User: An arginine on a strand of archaeal Lon protease meets the backbone of a minibinder's loop. What does the site around it want from a binder?

The target is: MAETKIIPIFPLDLVLFPRQELPLRIFEPRYKQLVDDCMLGDGQFGVCLIDETNSVNGWNSPKTVGTIAKITKCSDVEMDGLQLHIETLGRNSFKIKKIIPPSIPQPENYDPLSVEGHQQISEMHEKIGTEAKMYIQAEVEMIPEIDENISLEQWEKLVELWKKKIIQQALPQVVEPHSLDHVLEQYYLTTDTPTIDYIYSLSALGAKDPNDLQPILEATTMPELLQKVEELLTIK

The starting binder is: SLLDILDGFEDNPIYVTSEDLFRDDDSDDGREAFLKLFEIMVSFFYEDSPEKDLEKAVERAGHIVYQFLKVFRKR

Modelled complex:
């Protein structure tokens, strides 16, 4: 039986990988609604990289593969109550089967931090009924996690590719080869148990554009994942 | 400073501050190595920015280094 469900979608200018932590501040009224709705349910929503070639009712559109974010902590940050901070943990990735558009279009000249922007959204929401969802929803199919075991030799190859890319592509006055080696020793990039979250994290350090990470998220086997990561980290 | 820029973002849903990047129990050497990694990543993201947008490079570096540290500090 294919497991499908409808989840809220939060398009962001990043790729969230499984097992990664993502702290967010929530200041837009429609994403405050998303978080409130999640807290009444299972605490989960989908994070998807923005698809800049498309929009949904004037709002940012998601790429078709994303990652479940599980809310692990939620707190009010300011006394005026307009902002939430949440901590999330990446779970399974998923594929969007059907988009359910938000109930309101994006207003012209919308400023999500302004009182005017807040009032625009509140008025539109009141007119359509407060049960309507102002955020994107999607019917999604869950993707099984990849088995994480690679050899130390495979991991060390990826680290060396990353080092070469950074040395060539960061500003020379900031990155010196010996300084980079010192950083690597302090943060234990060497490991005898390289799991998939190490591979995802290294990939994120090597991608100048979040769009270069999307194929890595979409990989469904370890051989495919490694091929995509090596392609990312290899200097062209 | 780059940390002051990181701490000054108001309209970004990705929320990482300098306090999120440094732990009170980090050693001085660990803090220096971390700061160096953050500076390297800002430089890496800045060089390919079409308009050399320092604030965008700082934002992304903060986010990416935060996720990296969560994996590797658990050791």
């Amino acid at each position: 039986m294919a497991e499908t469900k409808i989840i809220p979608i939060f398009p962001l200018d990043l790729v969230l990988f499984p097992r990664q932590e993502l702290p967010l501040r929530i200041f837009e009224p429609r994403y405050k609604q998303l978080v409130d709705d999640c807290m009444l349910g299972d605490g989960q929503f989908g994070v998807c990289l923005i698809d800049e070639t498309n929009s949904v009712n004037g709002w940012n559109s998601p790429k078709t593969v994303g990652t479940i974010a599980k809310i692990t902590k939620c707190s009010d940050v300011e006394m005026d109550g307009l902002q939430l901070h949440i901590e999330t943990l990446g779970r399974n990735s998923f594929k969007i089967k059907k988009i359910i558009p938000p109930s309101i279009p994006q207003p012209e000249n919308y400023d999500p931090l302004s009182v005017e922007g807040h009032q625009q959204i509140s008025e539109m929401h009141e007119k359509i009924g407060t049960e309507a969802k102002m955020y994107i929803q999607a019917e999604v199919e869950m993707i099984p996690e990849i088995d994480e075991n690679i050899s130390l030799e495979q991991w060390e190859k990826l680290v060396e590719l990353w080092k070469k890319k950074i040395i060539q592509q960061a500003l020379p006055q900031v990155v010196e080869p010996h300084s980079l080696d010192h950083v690597l020793e302090q943060y234990y990039l060497t490991t005898d148990t390289p799991t998939i979250d190490y591979i995802y994290s290294l990939s994120a350090l090597g991608a100048k554009d979040p769009n270069d990470l999307q194929p890595i998220l979409e990989a469904t086997t370890m051989p495919e994942l490694l091929q995509k990561v090596e392609e990312l980290l290899t200097i062209k | 400073s780059l940390l002051d820029i990181l701490d000054g973002f108001e309209d970004n849903p990705i929320y990482v501050t300098s306090e999120d990047l440094f732990r009170d129990d980090d050693s001085d050497d660990g803090r220096e190595a971390f700061l160096k990694l953050f500076e390297i990543m800002v430089s890496f993201f800045y060089e390919d920015s079409p308009e050399k947008d320092l604030e965008k490079a700082v934002e992304r570096a903060g986010h990416i280094v935060y996720q990296f540290l969560k994996v590797f500090r658990k050791r």

Model: That is the target's Arg25. The binder's loop pairs with its strand, while the binder's second and third helices cover a neighboring, largely hydrophobic surface. All structures and binding outcomes here are computer predictions, with no measurement behind them. Each candidate is compared with the baseline, the best design so far.

User: What does F72S do in the binder's third helix?

Model: Phe72 rests against the target's Trp155, Leu189 and Tyr198. With serine, predicted binding is about the same, so the baseline stays. Ser72 touches the target's Tyr187 instead, which suggests the ring's contacts are dispensable.

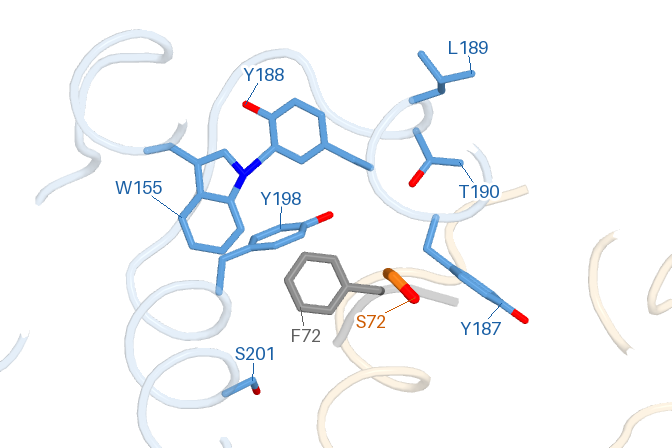
F72S near target Trp155, Tyr187 and Tyr198, with the old side chain gray, the new one orange and target residues blue. Only one of the repeated predictions is pictured each time, with dashes for its possible hydrogen bonds; some don't hold up in repeat predictions, and the text doesn't count them.

User: And K36E, in the second helix?

Model: Lys36 hydrogen-bonds to the backbone of target Val174 and touches Val183. Reversing the charge leaves predicted affinity essentially unchanged. Glu36 bonds to the target's His182, so one polar contact may substitute for another.

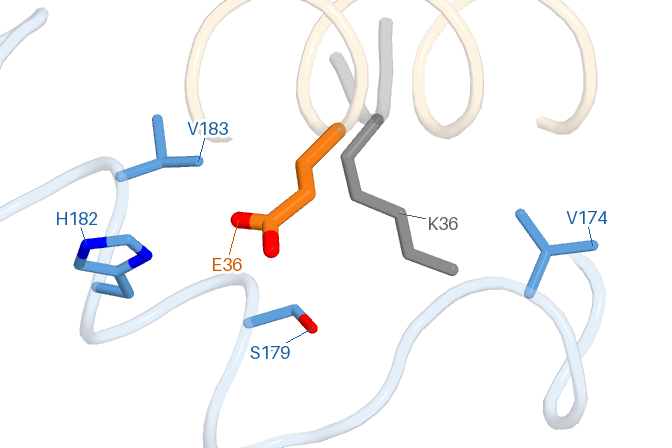
K36E beside target Val174, His182 and Val183.

User: What about Y66N together with V71Y?

Model: In the third helix, Tyr66 lies on target Pro23, and Val71 on target Asp197 and Tyr198. This candidate is predicted to bind much like the baseline. Asn66 has no lasting contact, while Tyr71 keeps valine's partners, reaches target Ser201 and bonds to the backbone of Arg19. A gain may offset a loss, or neither may matter much.

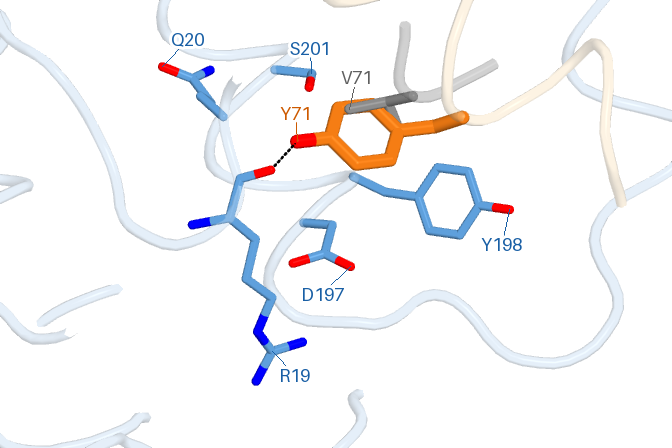
V71Y among target Arg19, Asp197, Tyr198 and Ser201.

User: How do E10L and E47M fare?

Model: The loop's Glu10 bonds through its backbone to target Arg25, and Glu47 in the second helix leans on target Leu171. Modelled binding holds level. Leu10 only grazes the target's Arg25 and Gln83, while Met47 still meets Leu171. Neither acidic group seems essential.

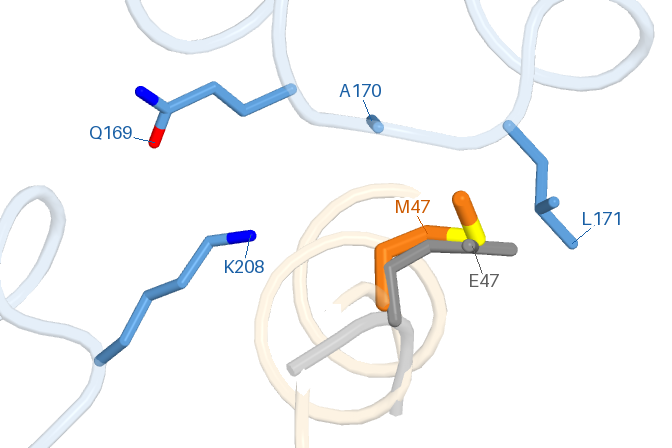
E47M next to target Gln169 and Leu171.

User: What happens with N12S and G30E?

Model: Both original residues make backbone hydrogen bonds: the loop's Asn12 to target Arg25, and the second helix's Gly30 to target Tyr187. The candidate is predicted to bind more tightly and becomes the baseline. Ser12 keeps its bond, Glu30 just brushes target Tyr188, and binder Pro13 loses contact with target Phe27. These contacts do not explain the gain. Glutamate might steady the helix better than glycine, but neither replacement can be credited alone.

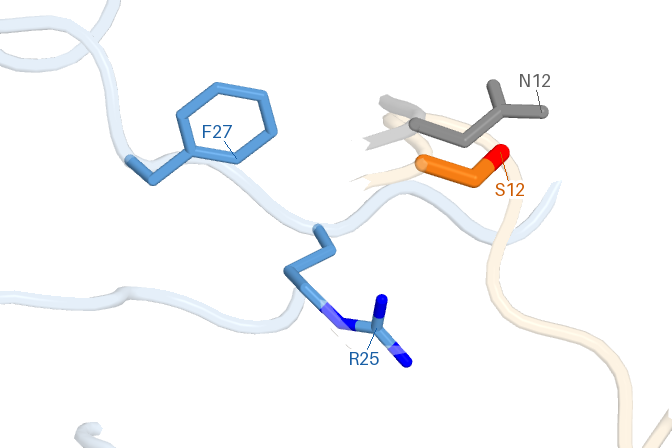
N12S beside target Arg25 and Phe27.

User: What does R60Y do on that baseline?

Model: Arg60, in the third helix, bonds to the backbone of target Ala207 and lies along Asp209 and Pro210. Predicted affinity hardly moves. Tyr60 retains only the Pro210 contact, so the charge and hydrogen bond appear replaceable, at least by a large ring.

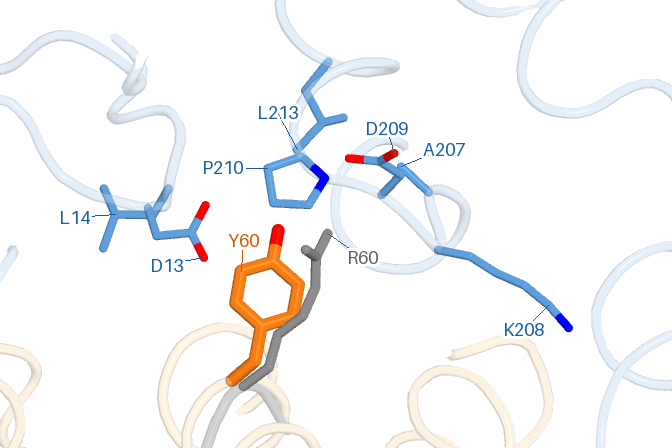
R60Y near target Ala207, Asp209 and Pro210.

User: And P13Y, in the loop?

Model: Pro13 touches target Leu12 and pairs backbone to backbone with Arg25. The prediction is about the same binding. Tyr13 preserves both contacts and adds the target's Phe10, Phe27, Glu28 and Tyr31, with a hydrogen bond to Glu28. Losing proline's rigidity may cancel the benefit of the added packing.

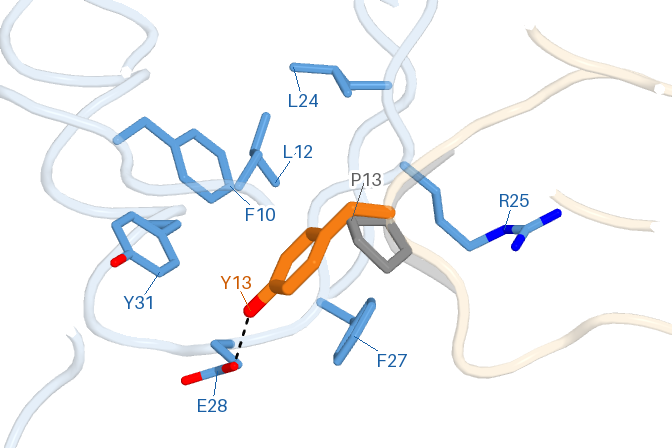
P13Y among target Phe10, Leu12, Phe27, Glu28 and Tyr31.

User: What about E39W with R60S?

Model: Glu39, in the second helix, scarcely reaches target Val174, while Arg60 meets target Ala207, Asp209 and Pro210. This pair is predicted to bind more weakly and is dropped. Trp39 settles against Val174, but binder Lys36 loses its bond there, and Ser60 has no stable partner. Since tyrosine is tolerated at position 60, serine may be too short to reach Pro210, though the tryptophan could also be responsible.

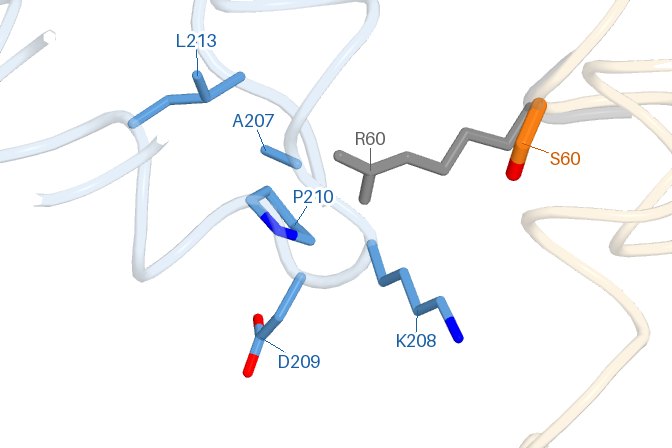
R60S facing target Ala207, Asp209 and Pro210.

User: What if P13F is combined with R60Y?

Model: The baseline still has Pro13 at target Leu12 and Arg25, and Arg60 at target Ala207, Asp209 and Pro210. No real change in binding is predicted. Phe13 covers the same patch as tyrosine without the bond to target Glu28, and Tyr60 again touches Pro210. Aromatic rings seem to fit both positions without adding a net benefit.

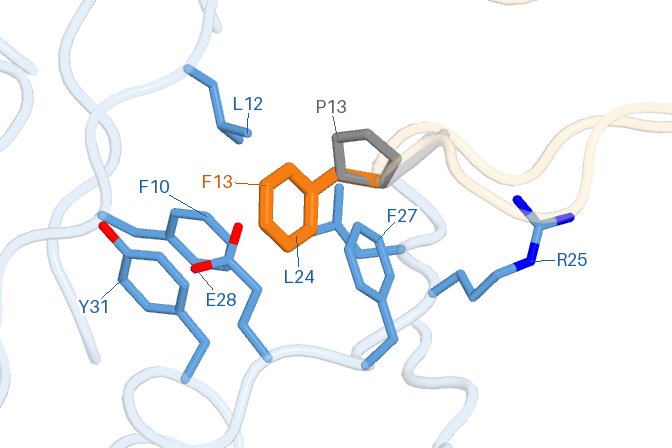
P13F among target Phe10, Leu12, Phe27 and Tyr31.

User: How does K70N fare?

Model: Lys70, in the third helix, forms a salt bridge with target Glu21. Expected affinity stays close to the baseline's. Asn70 hydrogen-bonds to the same glutamate, so a neutral polar partner apparently suffices.

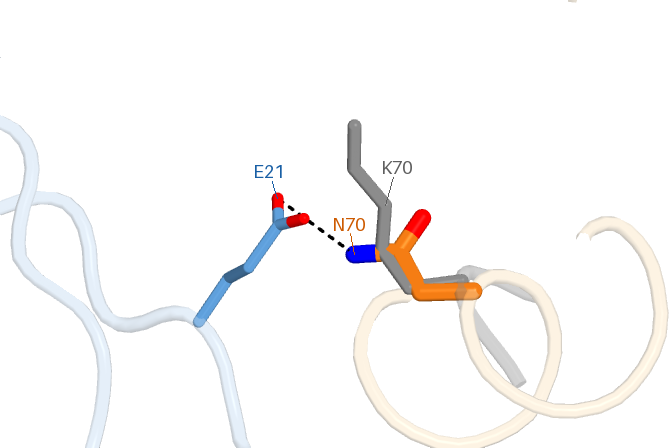
K70N opposite target Glu21.

User: And H63L, in the same helix?

Model: His63 sits against the target's Leu14 and Leu22. With leucine, the binder is predicted to bind more tightly, and the replacement is carried forward. Leu63 contacts only Leu22, so the gain probably reflects better matched chemistry: burying a polar imidazole beside leucines costs interactions with water, a penalty that a nonpolar side chain avoids.

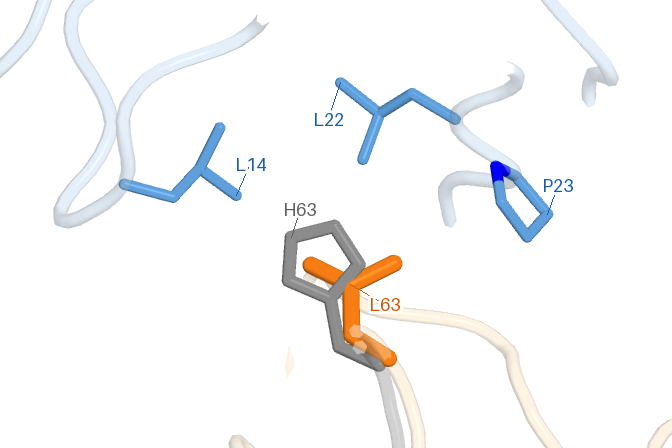
H63L beside target Leu14, Leu22 and Pro23.

User: What comes of E47D plus V71L?

Model: Glu47 touches target Leu171, and Val71 touches target Asp197 and Tyr198. Computed binding is comparable to the baseline's. The shorter Asp47 leaves Leu171 and only skims target Gln169, while Leu71 keeps valine's partners. Both positions seem tolerant of changes in size.

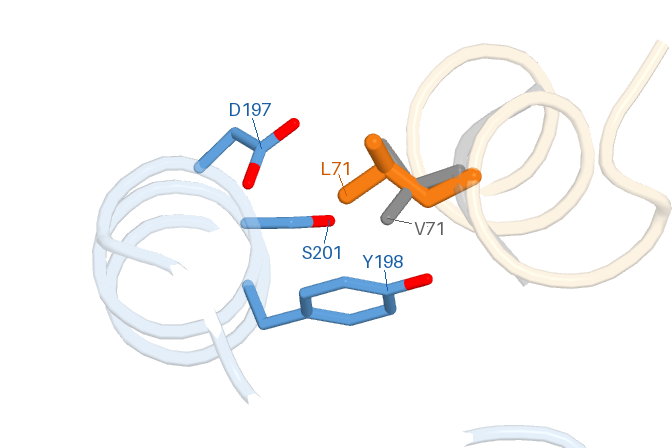
V71L against target Asp197 and Tyr198.

User: What does F44I do in the second helix?

Model: Phe44 nestles among the target's Lys165, Ile166, Gln169, Gly206, Ala207 and Lys208. The candidate is predicted to bind about equally well. Ile44 keeps Ile166, Gln169 and Lys208, although binder Asp48 loses its salt bridge to that lysine. A smaller hydrophobic group may supply the packing that matters.

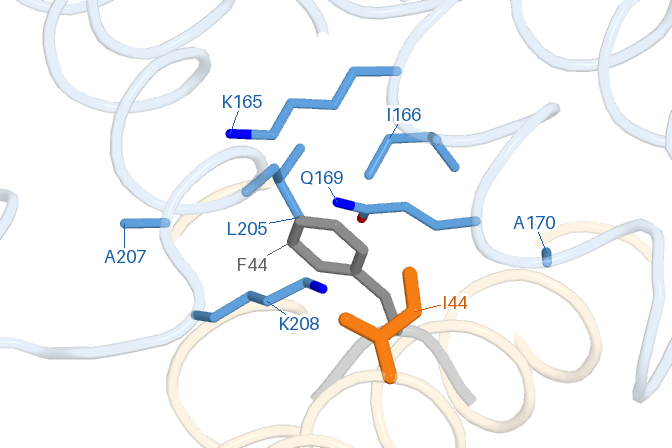
F44I among target Lys165, Ile166, Gln169 and Lys208.

User: How about E30I with F72L?

Model: In this baseline, Glu30 makes marginal contact with target Tyr187, and Phe72 meets target Trp155, Tyr187, Tyr188 and Tyr198. The pair makes little difference to predicted binding. Ile30 remains at the fringe, and Leu72 keeps only Tyr187. As with serine, this suggests position 72 needs no ring.

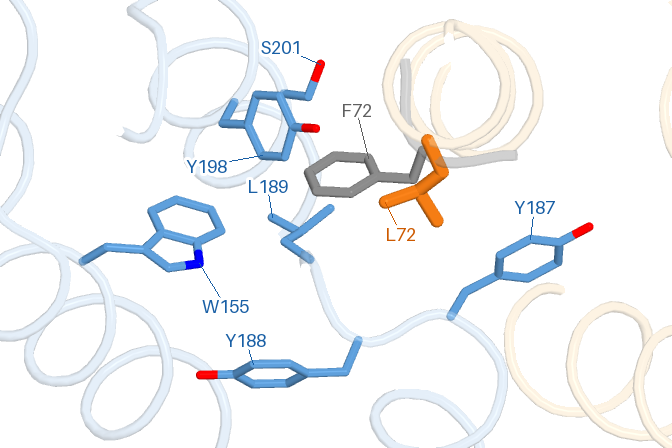
F72L near target Trp155, Tyr187, Tyr188 and Tyr198.

User: And Y15A with D48N?

Model: The loop's Tyr15 pairs with the backbone of target Pro23 and lies across Pro23, Leu24, Arg25 and His85. Asp48, in the second helix, forms a salt bridge with target Lys208. The resulting binder is predicted to bind more tightly, and both replacements are kept. Ala15 gives up His85 but preserves the strand contacts. Asn48 still touches Lys208 and trades the salt bridge for a hydrogen bond to the backbone of target Gln169. That bond or a less crowded loop could explain the gain, but their effects cannot be separated.

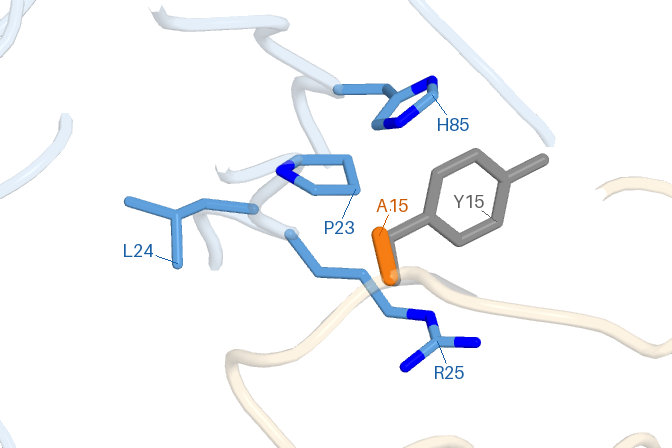
Y15A along target Pro23, Leu24, Arg25 and His85.

User: Which design comes out best overall?

Model: The one carrying N12S, Y15A, G30E, D48N and H63L. It is predicted to bind far more tightly than the starting binder, and its interface is modelled with confidence.

Its sequence is: SLLDILDGFEDSPIAVTSEDLFRDDDSDDEREAFLKLFEIMVSFFYENSPEKDLEKAVERAGLIVYQFLKVFRKR

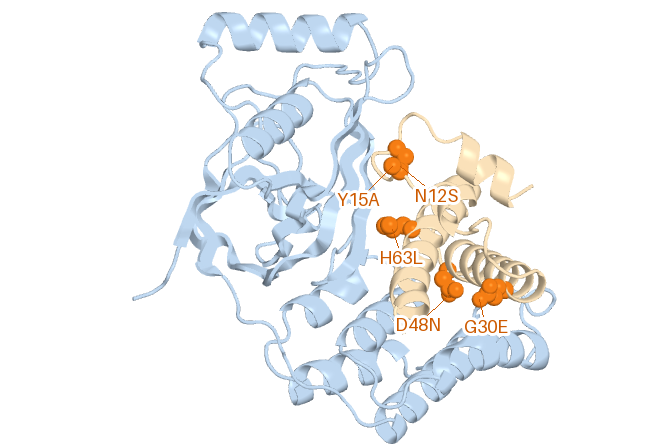
The final complex, with the target pale blue, the binder pale orange and side chains that differ from the start as orange spheres.

User: So what does this target want from a binder?

Model: The predictions favor a loop whose backbone pairs with the target's Pro23 and Arg25 through binder positions 15 and 13, with no need for bulky side chains there. They favor leucine at binder position 63, against target Leu22, the only gain traced to a single replacement. Ser12 with Glu30, and Ala15 with Asn48, are supported only as pairs.

The binder's hydrophobic Leu37, Ile40, Met41, Ile64 and Phe68 cover the target's Val175, Val183 and Leu205, though no candidate varies them. Binder position 44 accepts phenylalanine or isoleucine, position 70 accepts lysine or asparagine opposite target Glu21, and positions 47, 71 and 72 are permissive.

Position 60 seems to suit a side chain long enough to reach target Pro210. The combination to avoid is serine there with tryptophan at binder position 39, and extra aromatic contact at position 13 brings no predicted gain.